Fitting an antibody to an RNA polymerase alpha C-terminal domain

How does an antibody grip a surface where greasy side chains lie among charges of both signs? This site, on an RNA polymerase alpha subunit C-terminal domain-containing protein from Oribacterium asaccharolyticum, is mostly helix with a short loop. A binder has to cover its hydrocarbon while leaving its polar groups with partners. All structures and outcomes here are predicted by computation, and none is measured.

The target sequence: MEKNLETFTPIEELHLMVRSYECLKRAGVDSVEKLKMLSEEDLANVRNLGRRNIVDIQRKLAEREEKNANEGNSVQNADEKC

The starting antibody Fv: VH: QVQLQESGPGLVKPSETLSLTCTVSGGPLRRLLYYWGWIRQPPGKGLEWIGSIYGNGTTYYNPSLKSRVTISVDTSKNQFSLKMNSMTAADTAVYYCARLRKYFSPSGTYIDPGFVDYWGQGTLVTVSS VL: QSALTQPPSVSGAPGQRVAISCTGSSANIGAGSAFHWYQQLPRTAPKLLIYGNSKRPSGVPDRFSGSQSGTSASLVITGLQPEDEADYFCQSYDSSLKAVVFGTGTKVTVL

The predicted pose of the binder on its target:
């Protein structure tokens, strides 16, 4: 078991609002893996991060989780959506 | 893999309090996107949402049950619990714990509390003397 | 309590199409929120089938599709299979009650 079992996905891959990106990076949240393990209270305590930004961060994280689930399933029939 | 498991008594006497616990494995209770709920189903009948709790302790209850329901979390045990007072025969049901995921509309607005993405196995609670 | 009405039962032969309606009793249900659907096989817990009106989670066959119009939603099963015999529940949100609401449930019978 010599492989690194932890992945690092740069927070830039979420395409956040500039302020959201800057605030998260300054708080040391530089990866999607770190972001998804935060609580709402943790996110609310990030300095200069407004409520609109907090909602947008969560929405983009949710969209990424949905995309990853679809791409990770080889039997997924994504191209047959109505 | 997130798994939810209900535990508690299967038999409750009329007028007494039901106490159920849900143990969550495969992830912490305090996390973005998710909150936790209780849903019941009387035998042969439909589903009724009892209430939900966010990891910060904020609760939402079905108005028809609110006067006798308390939902709480214990983050140290990764558990959340249901207490329901004044049980009657009408409360006989299978009780499910559930993980709910926030839903964001295609327009990008946060509109509703979401959908259930994981259900516990359910535990039958019978109210009888 | 339920403010979402579904037909009690629908039936079809294998390979046929069935549709299940889910109708909200007021404008407070559905128009500003999404509909979600659950399949409950006999003696089992419900399982998420459709969320966000029309999205299928991983592992749900594409013969299941969902749609919304106003305060109503529809689940369609094409190519009906014997294993689709189950109870189906819709779910939405009542904004005035601030409550999660499930539909009355529909039993699908495969003939």

Numbering is sequential along each chain. Antibody residues are marked heavy or light, and all others belong to the target. Each step changes the best design so far, called the reference, and is judged against it.

At the start, heavy Leu32 nestles among Leu35, Leu38, Leu43 and Leu61, while heavy Leu33 lies against Gln58, Leu61 and Ala62. Heavy Lys102 pairs with Glu40, and heavy Arg101 and light Lys55 pair with Glu66.

Q: What do heavy Arg30Lys in CDR-H1 and heavy Phe104Leu in CDR-H3 do?

A: The predicted effect is strongly negative, and no reliable pose emerges. In the reference, heavy Arg30 forms a salt bridge with Glu41, and heavy Phe104 covers Gln58, Arg59 and Ala62. Lysine keeps the charge while leucine gives up a broad ring, which makes position 104 the likelier cause.

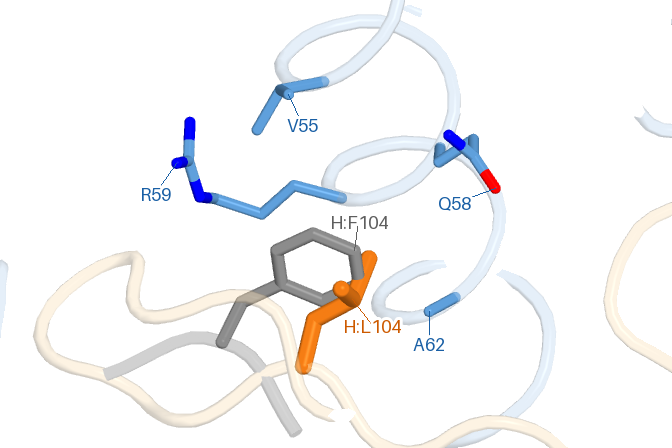
Heavy Phe104Leu near Gln58, Arg59 and Ala62, with the old side chain gray, the new one orange and the target's residues blue. These views use one predicted model apiece and draw its polar contacts as dashes; the description keeps to bonds found in a majority of the models.

Q: How about heavy Arg31Ser with light Tyr51Glu, a framework change?

A: The predicted effect is neutral. Heavy position 31 only grazes the target either way. Light Tyr51 rests on Glu66, and its replacement puts one negative charge near another. As the pose shifts, heavy Leu32 gains a backbone hydrogen bond with Lys36, but heavy Tyr34 loses its bond to Glu65. Gains and losses may cancel, and the reference stays.

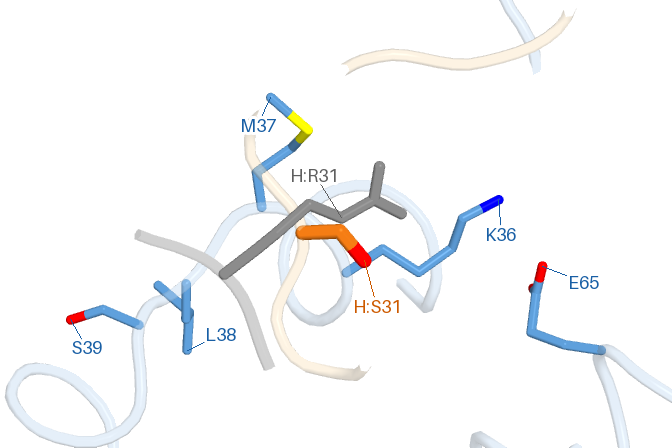
Heavy Arg31Ser near Lys36, Met37, Leu38 and Ser39.

Q: And if the pair is heavy Arg31Gly and light Tyr51Asn?

A: Here the predicted effect is positive, and this becomes the reference. Light Asn51 gives up the contact with Glu66 without introducing a like charge. Heavy Gly31 merely brushes Lys36 and Leu38. The pose moves: heavy Leu32 loses packing on Leu38 and Glu40 but bonds to the Lys36 backbone, heavy Arg30 leaves Glu41 for Met37, and heavy Tyr54 meets Ser39. Smaller side chains may let the antibody settle differently.

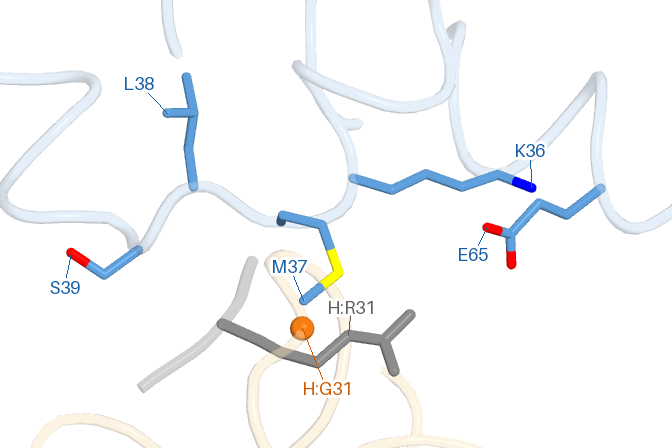
Heavy Arg31Gly near Lys36, Met37, Leu38 and Ser39.

Q: What follows from heavy Arg30Met, heavy Lys102Tyr and light Ser58Leu?

A: A strongly negative predicted effect, with no dependable pose. The changes remove the heavy Lys102 salt bridge to Glu40, its hydrogen bond to Gln58, and the light Ser58 hydroxyl near Asn73. They also neutralize heavy position 30 beside Met37. Losing the lysine is a plausible cause, though it is not isolated.

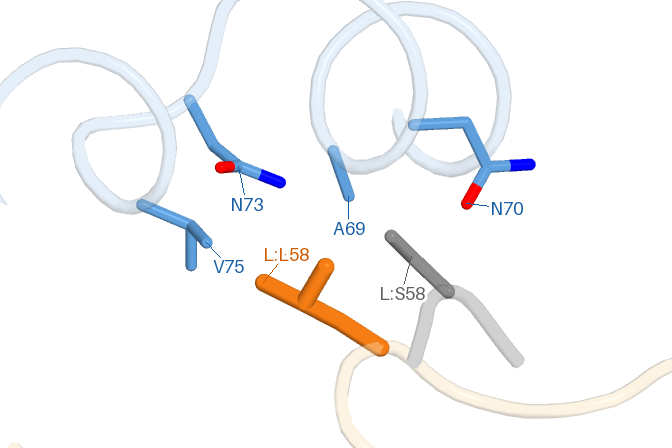
Light Ser58Leu near Ala69, Asn70, Asn73 and Val75.

Q: Now take heavy Asn56Ser in CDR-H2, with heavy Thr109Asp and heavy Ile111Tyr in CDR-H3. What happens?

A: The predicted effect is positive, and all three carry forward. Heavy Tyr111 lies against Val55 as isoleucine did, but offers a larger surface. Heavy Asp109 comes just within reach of Arg52, a complementary charge, where threonine had no lasting contact. Heavy Ser56 drops faint contacts with Ser39 and Glu41, and heavy Leu32 regains Glu40. The credit cannot be divided.

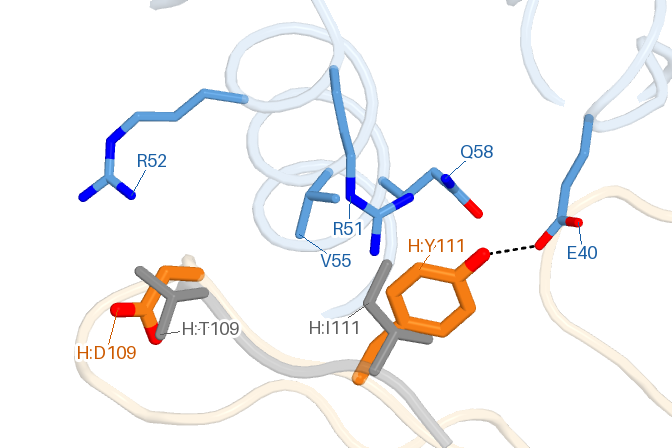
Heavy Ile111Tyr and heavy Thr109Asp near Glu40, Arg51, Arg52 and Val55.

Q: Where do heavy Tyr54Trp and heavy Phe104Leu lead?

A: To a strongly negative predicted effect and an uncertain pose. Heavy Tyr54 packs against Glu40 and hydrogen bonds to its backbone, and tryptophan is bulkier and has no hydroxyl. Heavy position 104 also loses its ring again, so either change could be responsible.

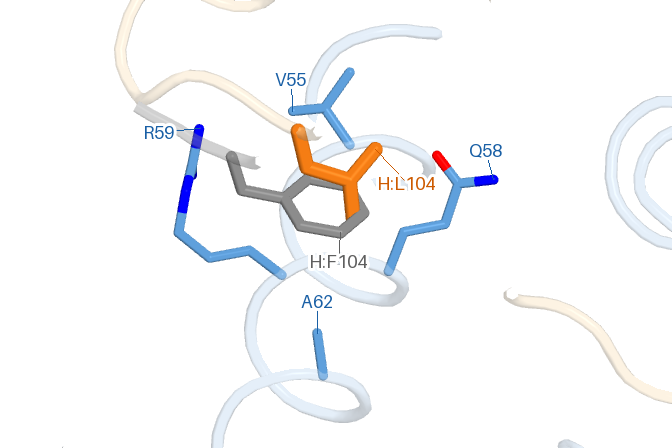
Heavy Phe104Leu near Val55, Gln58, Arg59 and Ala62.

Q: What about heavy Gly108Phe and heavy Tyr111Arg, both in CDR-H3?

A: Their predicted effect is strongly negative, and the complex cannot be modelled with confidence. Heavy Gly108 skims Val55 and Arg59, where a ring may not fit. Arginine at heavy 111 replaces the aromatic cover on Val55 and brings positive charge toward an arginine-rich helix.

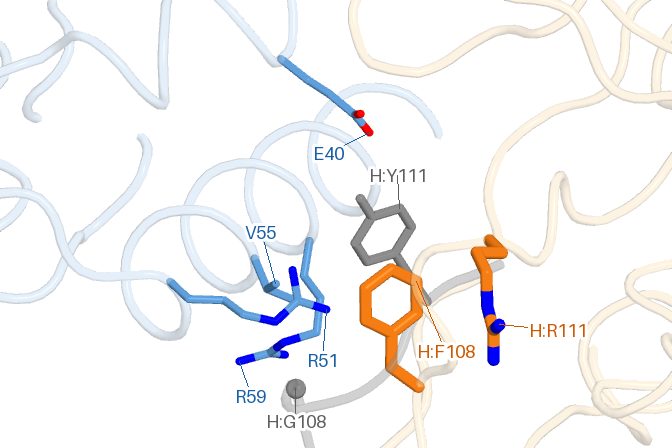
Heavy Gly108Phe and heavy Tyr111Arg, laid onto the earlier design's pose, near Glu40, Arg51, Val55 and Arg59.

Q: How do heavy Tyr34Phe, heavy Lys102Asn and heavy Gly108Pro fare together?

A: The predicted effect is strongly negative, with no trustworthy pose. Phenylalanine lacks the hydroxyl that bonds to Glu65, asparagine cannot form the salt bridge with Glu40, and proline restricts the loop backbone beside Arg59. Any of these could contribute.

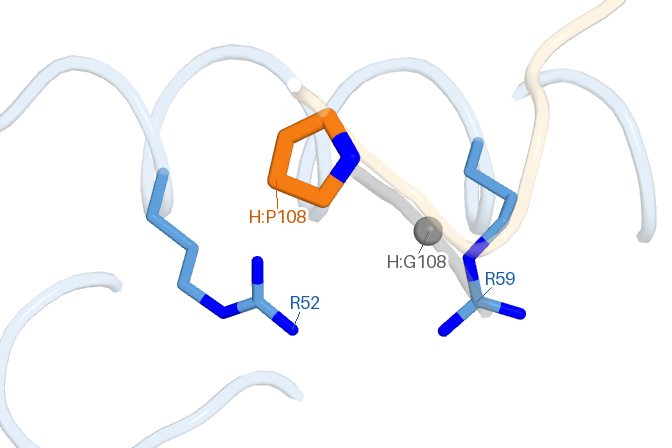
Heavy Gly108Pro, laid onto the earlier design's pose, near Arg52 and Arg59.

Q: What comes of heavy Phe104Ile with heavy Ser107Asp?

A: The predicted effect is strongly negative, although a pose survives. Heavy Ile104 still meets Gln58 and Arg59 but no longer reaches Ala62. Heavy position 107 has no lasting target contact before or after. The shorter reach at 104 is the visible loss, though aspartate might also disturb the loop.

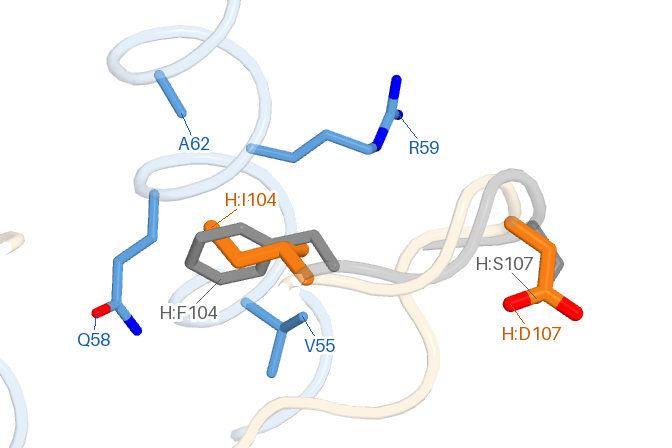
Heavy Phe104Ile and heavy Ser107Asp near Val55, Gln58, Arg59 and Ala62.

Q: Suppose heavy Phe104Ile comes with heavy Leu32Tyr instead?

A: Again the predicted effect is strongly negative, and this time the pose is unresolved. Heavy Leu32 fits among Leu35, Ser39, Glu40, Leu43 and Gln58, where a long ring with a polar tip may be too large. The accompanying change at 104 prevents a separate verdict.

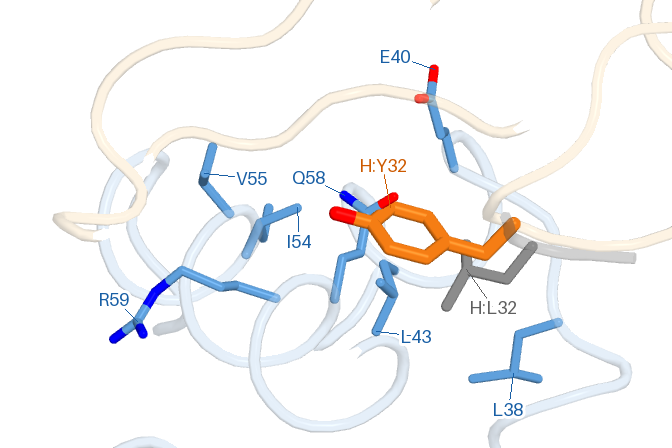
Heavy Leu32Tyr, laid onto the earlier design's pose, near Leu38, Glu40, Leu43 and Gln58.

Q: What is the result of heavy Arg30Ser and heavy Arg101Leu?

A: The predicted effect is negative, though less severely. Heavy Arg30 bonds to the Met37 backbone and pairs with Asp42, whereas serine only grazes Met37. Heavy Leu101 rests on Glu65 and Glu66 without arginine's salt bridge. In the shifted pose, heavy Leu32 and heavy Tyr54 lose their bonds to the backbone of Lys36 and Glu40, respectively. New contacts, including a light Asn51 bond to Glu66, apparently do not compensate.

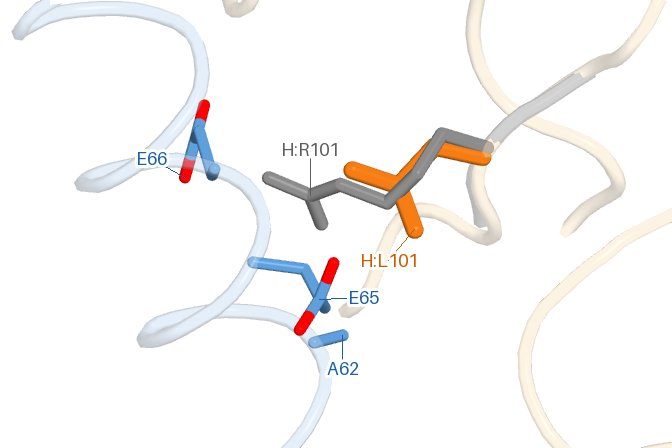
Heavy Arg101Leu near Ala62, Glu65 and Glu66, with the old binder laid onto the new pose.

Q: What happens when heavy Phe104Leu joins heavy Gly108His?

A: A strongly negative effect is predicted. Heavy His108 gains a backbone hydrogen bond to Arg59, and heavy Arg101 trades its Glu66 salt bridge for contact with Ala62. Heavy Leu104, like isoleucine, keeps Gln58 and Arg59 but misses Ala62, which again suggests that the ring's reach matters.

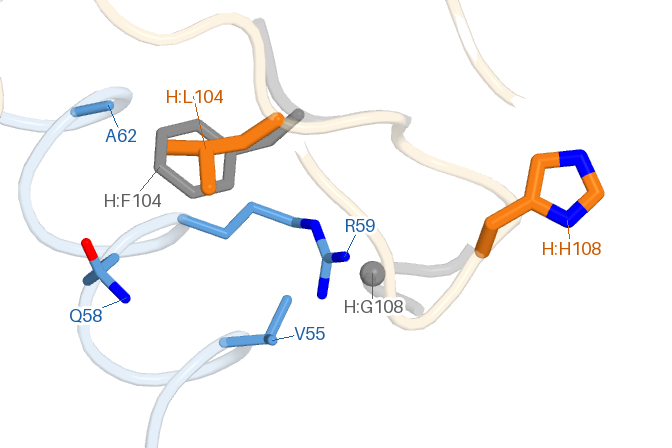
Heavy Phe104Leu and heavy Gly108His near Val55, Gln58, Arg59 and Ala62.

Q: How do larger rings fare, in heavy Phe104Trp and heavy Ser107Phe?

A: The predicted effect is strongly negative, and no convincing pose forms. Tryptophan may overfill the space over Gln58, Arg59 and Ala62, so being aromatic may not be enough. Alternatively, phenylalanine may disrupt the loop at heavy 107, where serine makes no lasting contact.

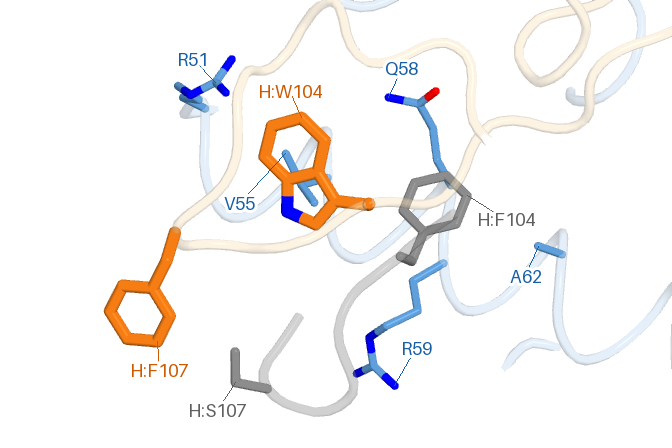
Heavy Phe104Trp and heavy Ser107Phe, laid onto the earlier design's pose, near Val55, Gln58, Arg59 and Ala62.

Q: What do heavy Arg30Lys and heavy Gly108Ser bring?

A: A positive predicted effect, and a new reference. Heavy Ser108 and heavy Ser105 both gain backbone hydrogen bonds to Arg59, heavy Asp109 settles against Arg52, and heavy Leu32 regains Leu38. Heavy Lys30 lies on Met37 without arginine's hydrogen bond or its Asp42 salt bridge, and heavy Arg101 lets go of Glu66. A closer CDR-H3 fit seems to outweigh these losses. That lysine is tolerated here also points toward heavy Phe104Leu as the trouble in the first step.

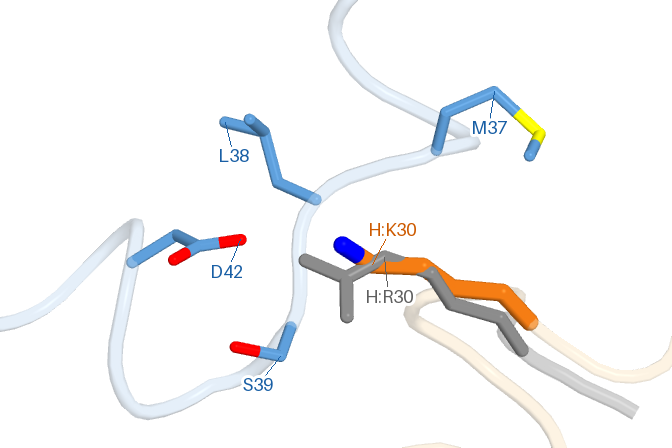
Heavy Arg30Lys near Met37, Leu38, Ser39 and Asp42.

Q: And heavy Tyr54Ser with heavy Ser108Asp?

A: The predicted effect is strongly negative. Heavy Asp108 keeps the backbone bond to Arg59. Heavy Ser54, however, only brushes Glu40, where tyrosine covers Ser39 and Glu40 and bonds to the latter's backbone. Heavy Leu32 also loses its bond with Lys36, and heavy Tyr34 its bond to Glu65. The tyrosine may help hold CDR-H1 in place.

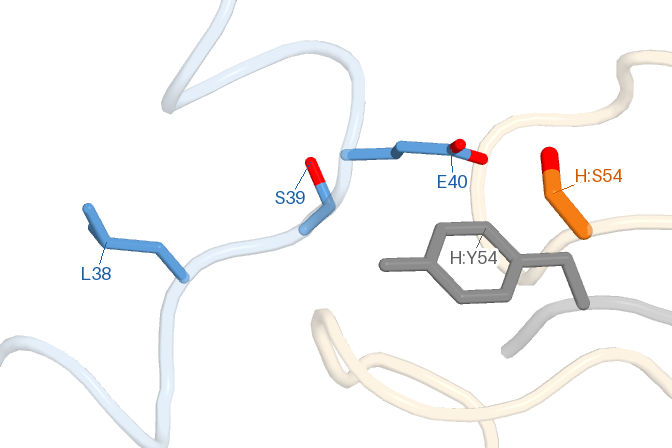
Heavy Tyr54Ser near Leu38, Ser39 and Glu40.

Q: What do heavy Leu29Ile in CDR-H1 and heavy Gly55Ala in CDR-H2 do?

A: Their predicted effect is neutral, so the reference stands. Neither position holds a lasting target contact before or after. Heavy Arg101 recovers its salt bridge with Glu66, to no evident benefit.

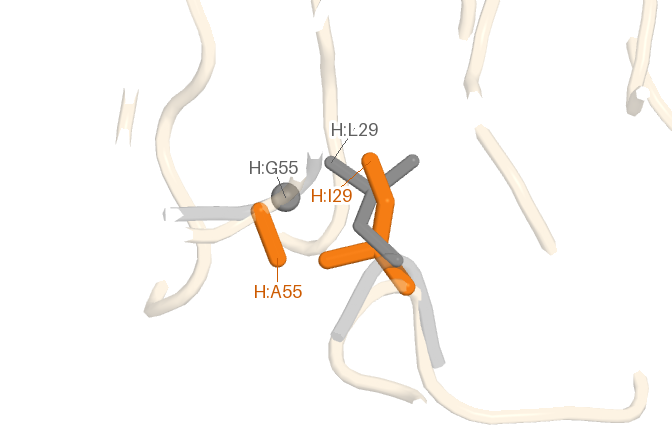
Heavy Leu29Ile and heavy Gly55Ala, with no target residue close enough to be drawn.

The best design therefore carries heavy Arg30Lys, Arg31Gly, Asn56Ser, Gly108Ser, Thr109Asp and Ile111Tyr, plus light Tyr51Asn. It is predicted to be far better than the start, and its interface is modelled with confidence.

Its sequence: VH: QVQLQESGPGLVKPSETLSLTCTVSGGPLKGLLYYWGWIRQPPGKGLEWIGSIYGSGTTYYNPSLKSRVTISVDTSKNQFSLKMNSMTAADTAVYYCARLRKYFSPSSDYYDPGFVDYWGQGTLVTVSS VL: QSALTQPPSVSGAPGQRVAISCTGSSANIGAGSAFHWYQQLPRTAPKLLINGNSKRPSGVPDRFSGSQSGTSASLVITGLQPEDEADYFCQSYDSSLKAVVFGTGTKVTVL

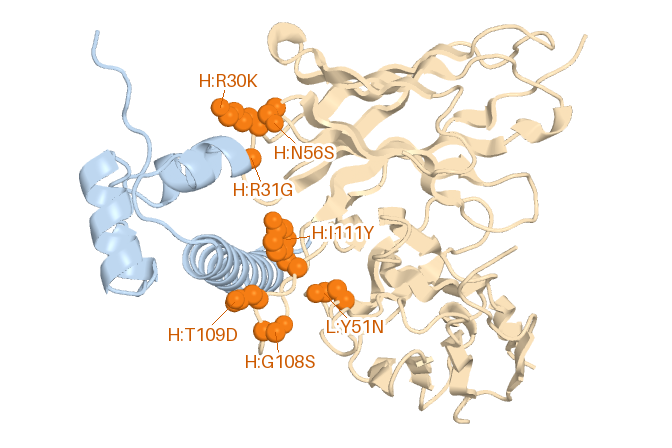
The whole final complex, with the target pale blue, the binder pale orange and side chains that differ from the start as orange spheres.

For this target, the predictions favor a compact hydrophobic side chain among Leu35, Leu38 and Leu43, supplied by heavy Leu32, whose backbone also bonds with Lys36 and Leu38. They favor phenylalanine at heavy 104, spanning Gln58, Arg59 and Ala62, and tyrosine at heavy 54 against Ser39 and Glu40. Heavy Lys102 suits Glu40 and Gln58, and the heavy Tyr34 hydroxyl suits Glu65. Along the arginine-rich helix, the preferred arrangement has small heavy Ser108 by Arg59, acidic heavy Asp109 by Arg52, and heavy Tyr111 over Val55.

The predictions argue against replacing heavy Phe104, Lys102 or Tyr54, and against crowding heavy positions 32 and 108, although every such change came with others. The outlying salt bridges of heavy 30 and 101 appear expendable when close packing and backbone hydrogen bonds are maintained.